# Reading an antibody interface with a PadR family regulator

The starting design is an antibody Fv lying across a mostly helical face of its target, a PadR family transcriptional regulator from Thermoprotei. Every structure and binding effect here comes from computation, not measurement.

Target: MSRAYRRLVRKLTVEVLWLYVAKVIADSGPMRAYDIRKAIEARFGFRPRAMTVYTVVYRMVREGLLQPVRVGDSTVYSLTELGRRELEAALEYLKRVVLGLSSGSGGPSP

Starting design: VH: QVQLQQSGPGLVKPSGTLSLTCAVSGASLSDPAQWSWVRQSPGRGLEWIGGIFAGEVTVYSPSLKSRVTMSVDQPKNQFSLHLTSVTAADTAVYYCARFSDDDHYWGQGTLVTVSS VL: DIQLTQSPSSLSVSVGDRVTITCRASQAILDDLAWYQQKPGKAPKLLLYAVDKLQSGVPSRFSGSGSGTDFTLTISSLQPEDFATYYCQHLGPRTFFGGGTKVEIK

Backbone model:
Amino acid sequence: MSRAYRRLVRKLTVEVLWLYVAKVIADSGPMRAYDIRKAIEARFGFRPRAMTVYTVVYRMVREGLLQPVRVGDSTVYSLTELGRRELEAALEYLKRVVLGLSSGSGGPSP
Amino acid sequence: QVQLQQSGPGLVKPSGTLSLTCAVSGASLSDPAQWSWVRQSPGRGLEWIGGIFAGEVTVYSPSLKSRVTMSVDQPKNQFSLHLTSVTAADTAVYYCARFSDDDHYWGQGTLVTVSS
Amino acid sequence: DIQLTQSPSSLSVSVGDRVTITCRASQAILDDLAWYQQKPGKAPKLLLYAVDKLQSGVPSRFSGSGSGTDFTLTISSLQPEDFATYYCQHLGPRTFFGGGTKVEIK
Repeated sequence: MSRAYRRLVRKLTVEVLWLYVAKVIADSGPMRAYDIRKAIEARFGFRPRAMTVYTVVYRMVREGLLQPVRVGDSTVYSLTELGRRELEAALEYLKRVVLGLSSGSGGPSP
Repeated sequence: QVQLQQSGPGLVKPSGTLSLTCAVSGASLSDPAQWSWVRQSPGRGLEWIGGIFAGEVTVYSPSLKSRVTMSVDQPKNQFSLHLTSVTAADTAVYYCARFSDDDHYWGQGTLVTVSS
Repeated sequence: DIQLTQSPSSLSVSVGDRVTITCRASQAILDDLAWYQQKPGKAPKLLLYAVDKLQSGVPSRFSGSGSGTDFTLTISSLQPEDFATYYCQHLGPRTFFGGGTKVEIK
């Protein structure tokens, strides 16, 4: 694969990691920050760096996309209503980008 | 290179407040890392006090949470520790540290003695 | 929270010996395990991160292995400068340290 293609993969995975965090929580329910890294690897086939995952999770809490919930001695993170809306909006935006890029002559574009 | 330089008084009276500052060079507090305070005493070994993630979010040790605050001065690239209501049990060498995925850096250490 | 139990707590050994130190976690962890060396009066020095990744400038006689709950630091042939205390560390959302293993001259 070309250098440009590898940059695309990086930009659409680790550089927008919040999408993958939101998606695994939306689909599997609340989980610890520690377990999110494992879930992303299992679902999407790439291994994000641990400190990057923790940092993204904590930023998402600060931005109101996740909320911490105490379970025993552990904290799990659940997706807020804002987080759910932002994930849906992001996925819809990505659909429009893909449709626009994959349209040939005579096809629709976003 | 990343360097962590500690400052603050090494002597604190009982019931007072322990205050230490860690000045960081060669890295930004915004980097994906845990910026931590750790203490070491003969009876307790290495004990994590708390950490600030990417200079934004702070997590404290449950055993110290009621007495500890940590803060960030982003313009100075510094982070600080405040431990209130100290007793002789808080006498230890205090370290600041940076823990990232593949780099760990420690300050020089500060012996803080709580004396009556 | 995770407890790390190191064994042994101390070791009397000779230069040239193979040294093995274990770290057991109270629950399974991923690859967020590091090993440190500490000499009296000094800050801990990172030897290995991510279980088995050697830090720059650390001699290749140091190696790490393990997964799940059981992790090992190995020194293949002990050198005079390796007499020190060794700690394992789990670097998660919170950080935990093992109790240490003092490696001393026989």

Numbering runs sequentially along each chain, not by an antibody scheme. Binder residues are marked heavy or light; unmarked residues are the target's.

Heavy CDR-H2 rests on M51, Y54, T55 and Y58, while light CDR-L3 meets Y34, M51 and Y54. Acidic binder residues pair with R37, R49, R59 and R62. Each candidate modifies the current lead, initially this design.

## Heavy P32->A + heavy E56->D

Problem: Would I regret ordering these edits, binding-wise?

Solution: No, predicted binding improves, and this becomes the current lead. In CDR-H1, alanine settles against T55, which proline only brushed. In CDR-H2, the shorter acid keeps the R62 salt bridge but releases R59. Neither edit can be credited alone.

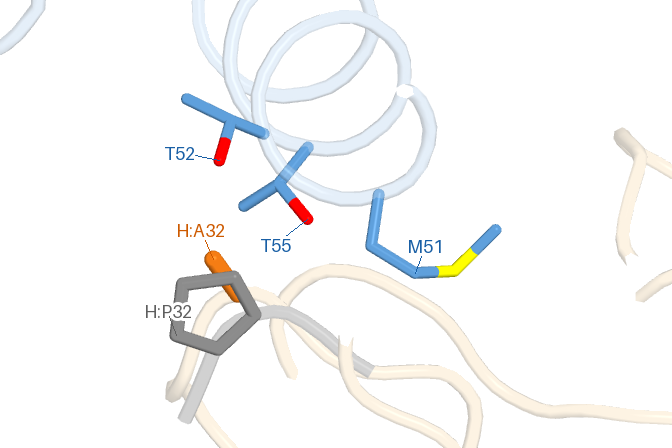
Heavy P32->A near M51, T52 and T55, with the old side chain gray, the new orange and target residues blue. The close-ups each come from a single predicted structure, whose polar contacts are dashed; the discussion ignores those that don't recur across predictions.

## Light P93->M

Problem: If the current lead acquires this edit, which way does binding move?

Solution: Downward, by prediction. Proline in CDR-L3 leans on Y54, and the longer methionine also reaches A33 and Y58. Those added contacts do not explain the decline.

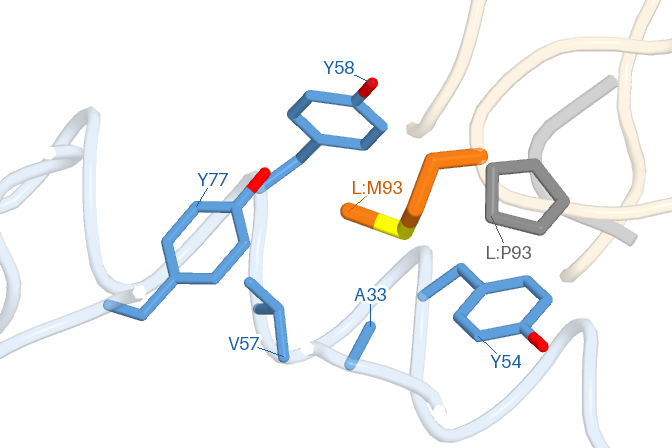
Light P93->M among A33, Y54, V57, Y58 and Y77.

## Light A28->V

Problem: Could you say whether this edit favors binding?

Solution: It is predicted to be about neutral, so the lead stays. This CDR-L1 alanine grazes Y34, and valine finds no lasting contact, suggesting the side chain contributes little.

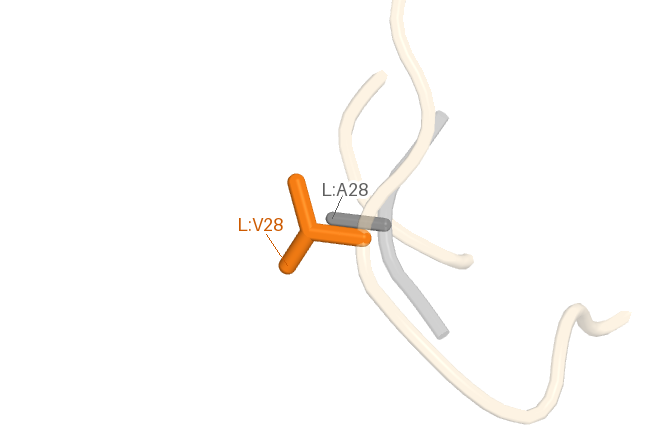
Light A28->V, with no target residue close enough to draw.

## Light D32->Q

Problem: Could this edit cost the binder some grip?

Solution: No, the modelled grip tightens, and the edit is kept. The CDR-L1 aspartate bridges to R37 and touches A50. Glutamine retains A50, lies against Y34 and R37, and hydrogen-bonds to R37 and Y54. A longer, neutral amide may suit this spot, especially with light D31 already offering negative charge next door.

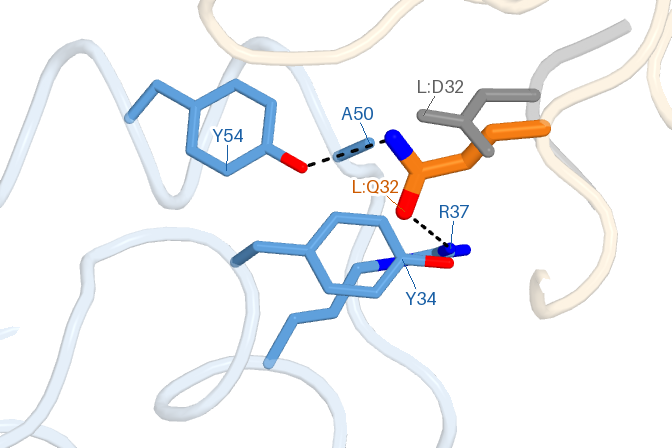
Light D32->Q beside Y34, R37, A50 and Y54.

## Light P93->M

Problem: True or false: with light Q32 in place, this variant binds less tightly than the current lead.

Solution: False; it is predicted to bind more tightly and takes over. Proline covers Y34 and Y54, whereas methionine spreads across A33, Y54, V57, Y58 and Y77, its backbone hydrogen-bonding to Y58. The same edit lost earlier, so light Q32 plausibly lets this flexible, hydrophobic side chain seat more fully.

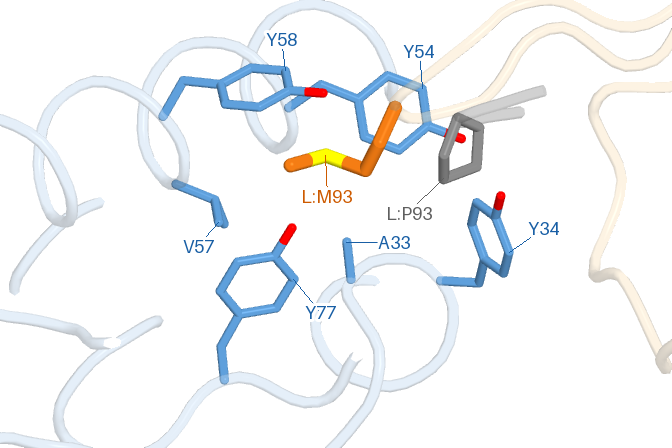
Light P93->M with A33, Y34, Y54, V57, Y58 and Y77.

## Heavy S100->L + heavy D101->A + light I29->R + light D31->G

Problem: Do these edits leave the target bound more firmly?

Solution: No, far less firmly in the prediction, with no reliable pose. Heavy S100 and light I29 are peripheral, but both aspartates pair with R37, and CDR-H3's heavy D101 also hydrogen-bonds to the backbone of A50 and M51. Removing those acids while adding arginine probably clashes with this basic surface.

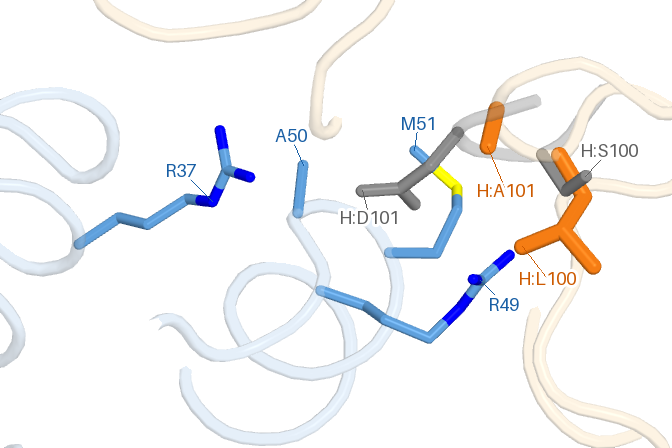
Heavy D101->A + heavy S100->L overlaid on the earlier pose, near R37, R49, A50 and M51.

## Heavy F53->I + light A28->D + light Q32->F + light H90->Y

Problem: Is this an order I'd regret?

Solution: Probably; computed binding is much worse, and the placement is uncertain. Heavy F53 spans M51, Y54, T55 and Y58, a surface isoleucine may cover poorly. Light A28, Q32 and H90 contact R32, A50 and Y34 respectively, so any edit could share the blame.

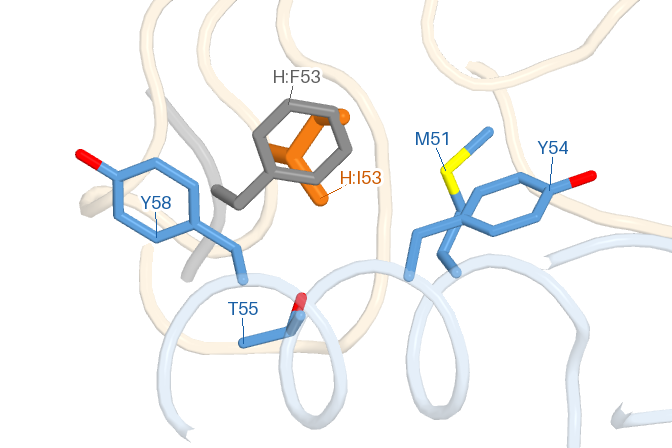
Heavy F53->I against M51, Y54, T55 and Y58.

## Light L91->F + light M93->I

Problem: Where would binding go with this CDR-L3 pair?

Solution: Sharply downward, most likely. Phenylalanine keeps leucine's M51 contact, but the backbone hydrogen bond to Y54 disappears. Isoleucine holds A33 and Y54 while missing V57, Y58 and Y77, perhaps because it is shorter and branched.

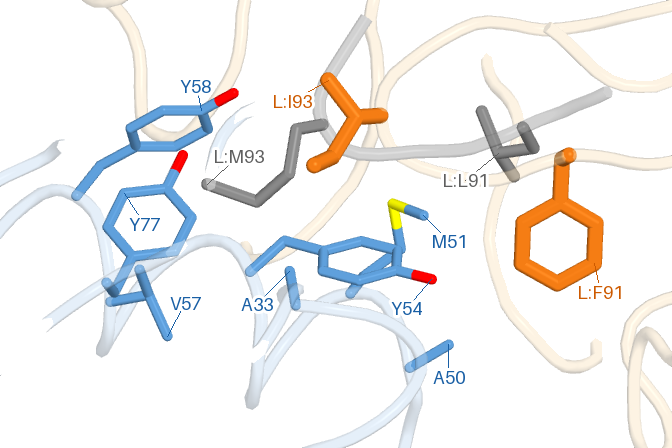
Light L91->F + light M93->I near M51, Y54, Y58 and Y77.

## Heavy Q34->L + heavy V57->I + heavy F99->W + light R94->Y

Problem: Might I ask whether this combination is favorable?

Solution: Yes, the prediction favors it, and all these edits carry forward. Heavy I57 extends valine's Y58 contact to R59 and R62, whose long stems can accept hydrophobic packing. The other positions only skim the target before and after, and individual contributions remain unknown.

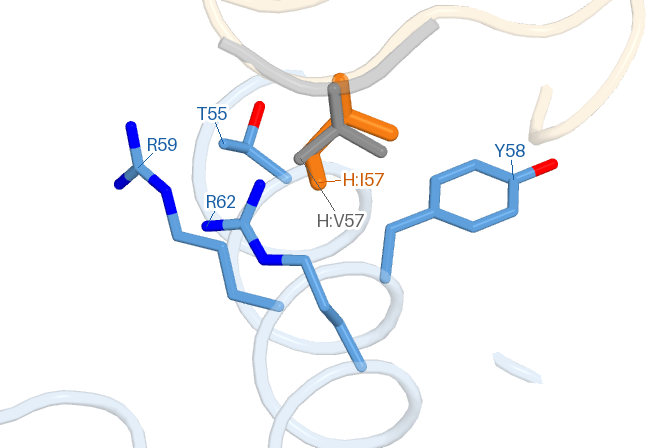
Heavy V57->I beside T55, Y58, R59 and R62.

## Light G92->D

Problem: Could this edit loosen the binder's hold?

Solution: Yes, the predicted hold loosens. Glycine sits lightly by Y34 and Y54. Aspartate gains a hydrogen bond to Y54, but light I2 and light H90 lose Y34. A side chain here may disturb how CDR-L3 sits.

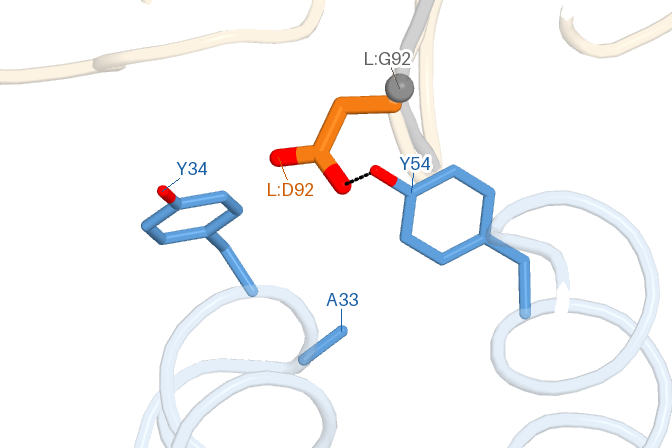
Light G92->D near A33, Y34 and Y54.

## Heavy V59->Y + light Q32->D + light L91->F + light G92->F

Problem: True or false: this candidate binds less tightly than the current lead.

Solution: True, much less tightly as modelled. Light F92 presses into A33, Y34, R37 and A50, light D32 regains R37, and light F91 keeps M51. However, the pose shifts: heavy Y59 lacks valine's Y58 contact, and heavy D56 loses its salt bridges. The added bulk may displace the antibody.

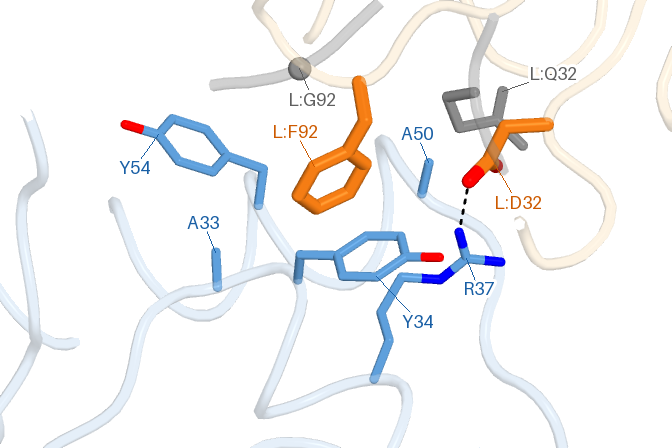
Light G92->F + light Q32->D among A33, Y34, R37, A50 and Y54.

## Heavy S100->D

Problem: I'm curious: does this edit secure the target more firmly?

Solution: No, less firmly, according to the model. Serine hardly meets R49 or M51, while aspartate bridges to R49. Yet light Q32 leaves A50, and light L91 and light M93 lose backbone hydrogen bonds to Y54 and Y34. With CDR-H3 already acidic, the new charge may not repay those losses.

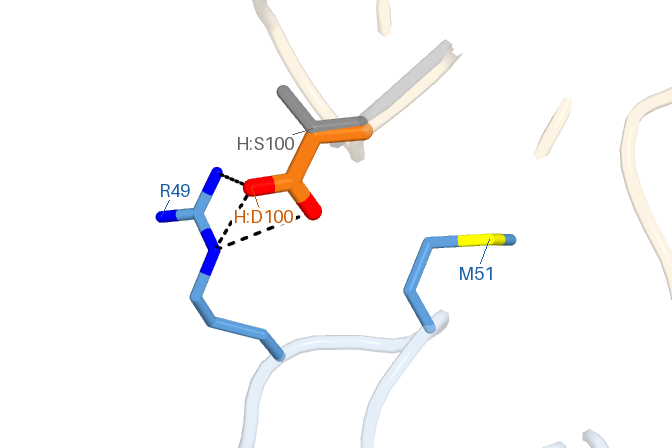
Heavy S100->D near R49 and M51.

## Heavy A54->V + heavy V59->A + heavy D101->A + light L30->F

Problem: Would ordering this candidate be cause for regret?

Solution: Probably; expected binding falls steeply, and no dependable pose emerges. Heavy A54 is marginal, heavy V59 rests on Y58, and light L30 on K38. Alanine cannot supply heavy D101's salt bridge or side-chain hydrogen bonds, making that edit a suspect, though it is never tested alone.

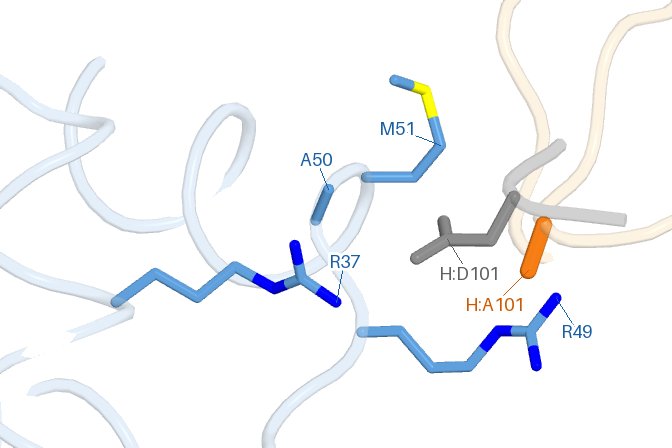
Heavy D101->A overlaid on the earlier pose, with R37, R49, A50 and M51.

## Light M93->V

Problem: Suppose the current lead gains this edit; which way does binding move?

Solution: Downward, in the calculation. Valine keeps Y54 and Y58 but gives up methionine's contacts with A33, Y34, V57 and Y77. Hydrophobicity without reach seems insufficient.

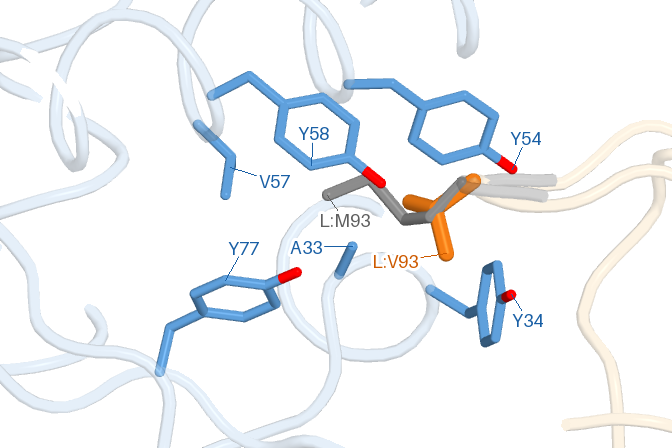
Light M93->V facing A33, Y34, Y54, V57, Y58 and Y77.

## Light Q32->D + light M93->P

Problem: Could you tell me whether restoring these starting residues helps binding?

Solution: No, it is predicted to be strongly unfavorable. Aspartate trades glutamine's A50 packing for bonds to R37 and Y54, while proline shrinks methionine's broad packing to Y54. The recovered salt bridge apparently cannot compensate.

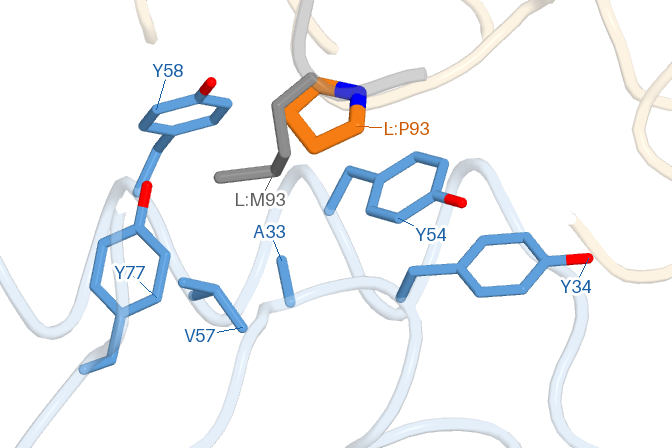
Light M93->P near A33, Y34, Y54, V57, Y58 and Y77.

## Heavy A33->W + heavy I57->Q

Problem: Might these edits cost some grip?

Solution: Yes, the computed grip weakens greatly, leaving no trustworthy pose. Tryptophan may not fit where alanine just reaches M51, and polar glutamine may poorly replace isoleucine against Y58, R59 and R62. Either could be responsible.

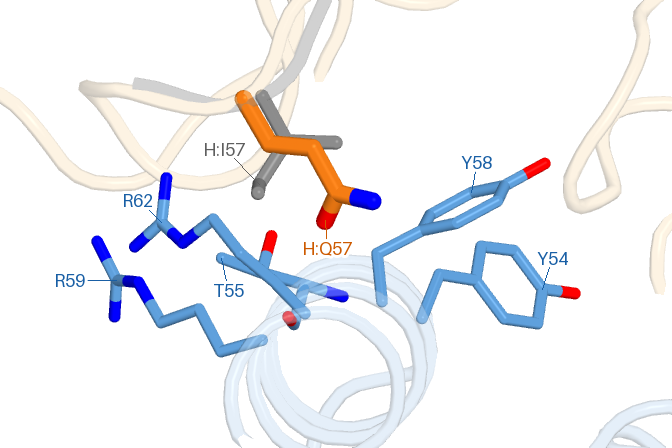
Heavy I57->Q overlaid on the earlier pose, near Y58, R59 and R62.

## Light L91->M + light M93->A

Problem: True or false: this pair binds less tightly than the current lead.

Solution: True, by a wide predicted margin. Light M91 still meets M51 but lacks the backbone bond to Y54. Light A93 retains only a backbone bond to Y58, probably leaving methionine's hydrophobic patch unfilled.

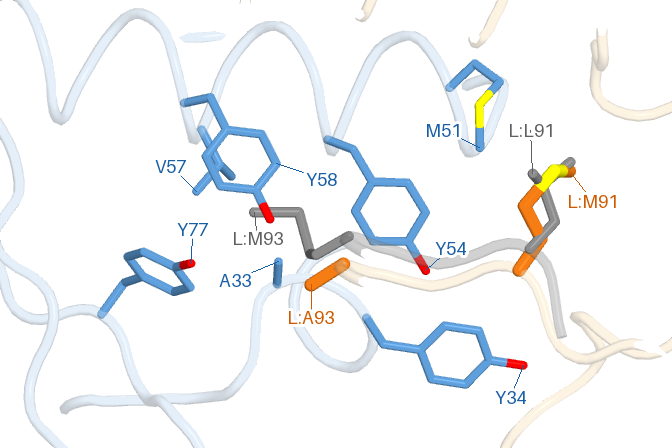
Light L91->M + light M93->A around A33, M51, Y54, Y58 and Y77.

## Light M93->W

Problem: Is the target held more firmly after this edit?

Solution: No, far less firmly by prediction, and the model cannot place the binder with confidence. A rigid indole is probably too bulky for the space methionine threads between A33, V57 and the tyrosines.

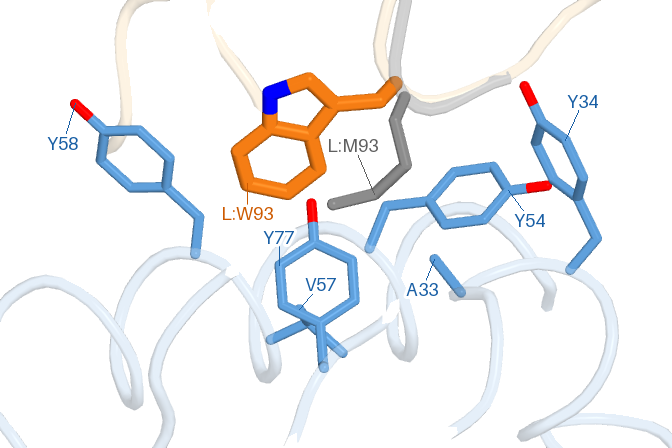
Light M93->W amid A33, Y34, Y54, V57, Y58 and Y77.

## What this target wants from a binder

The best design carries heavy P32->A + Q34->L + E56->D + V57->I + F99->W and light D32->Q + P93->M + R94->Y. Its predicted binding is far better than the start's, with a confidently modelled interface.

Final design: VH: QVQLQQSGPGLVKPSGTLSLTCAVSGASLSDAALWSWVRQSPGRGLEWIGGIFAGDITVYSPSLKSRVTMSVDQPKNQFSLHLTSVTAADTAVYYCARWSDDDHYWGQGTLVTVSS VL: DIQLTQSPSSLSVSVGDRVTITCRASQAILDQLAWYQQKPGKAPKLLLYAVDKLQSGVPSRFSGSGSGTDFTLTISSLQPEDFATYYCQHLGMYTFFGGGTKVEIK

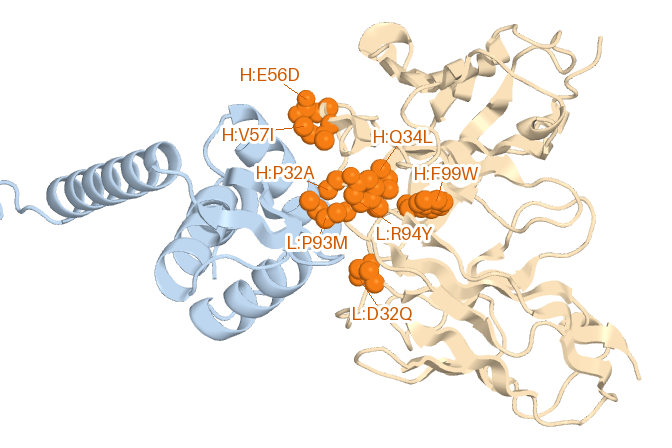
The final complex, with the target pale blue, the binder pale orange and side chains differing from the start as orange spheres.

The predictions favor hydrophobic coverage of the tyrosine-rich center. Light 93 wants long, flexible methionine, provided neutral glutamine occupies light 32. The best model also places aromatic heavy F53 over M51, Y54, T55 and Y58, aliphatic heavy I57 and heavy V59 on Y58, and light L91 on M51, although these positions are only varied in combinations.

Around that center, the predictions favor keeping aspartates by the arginines: heavy D56 with R59 and R62, heavy D102 with R49, and light D31 and heavy D101 with R37, the latter also binding the backbone of A50 and M51.

They disfavor shorter, branched or bulky replacements for light M93, replacing light G92, and combinations that remove heavy D101. Extra acid is no shortcut: at heavy 100 and light 92, it gains a local bond while contacts elsewhere slip and predicted binding falls.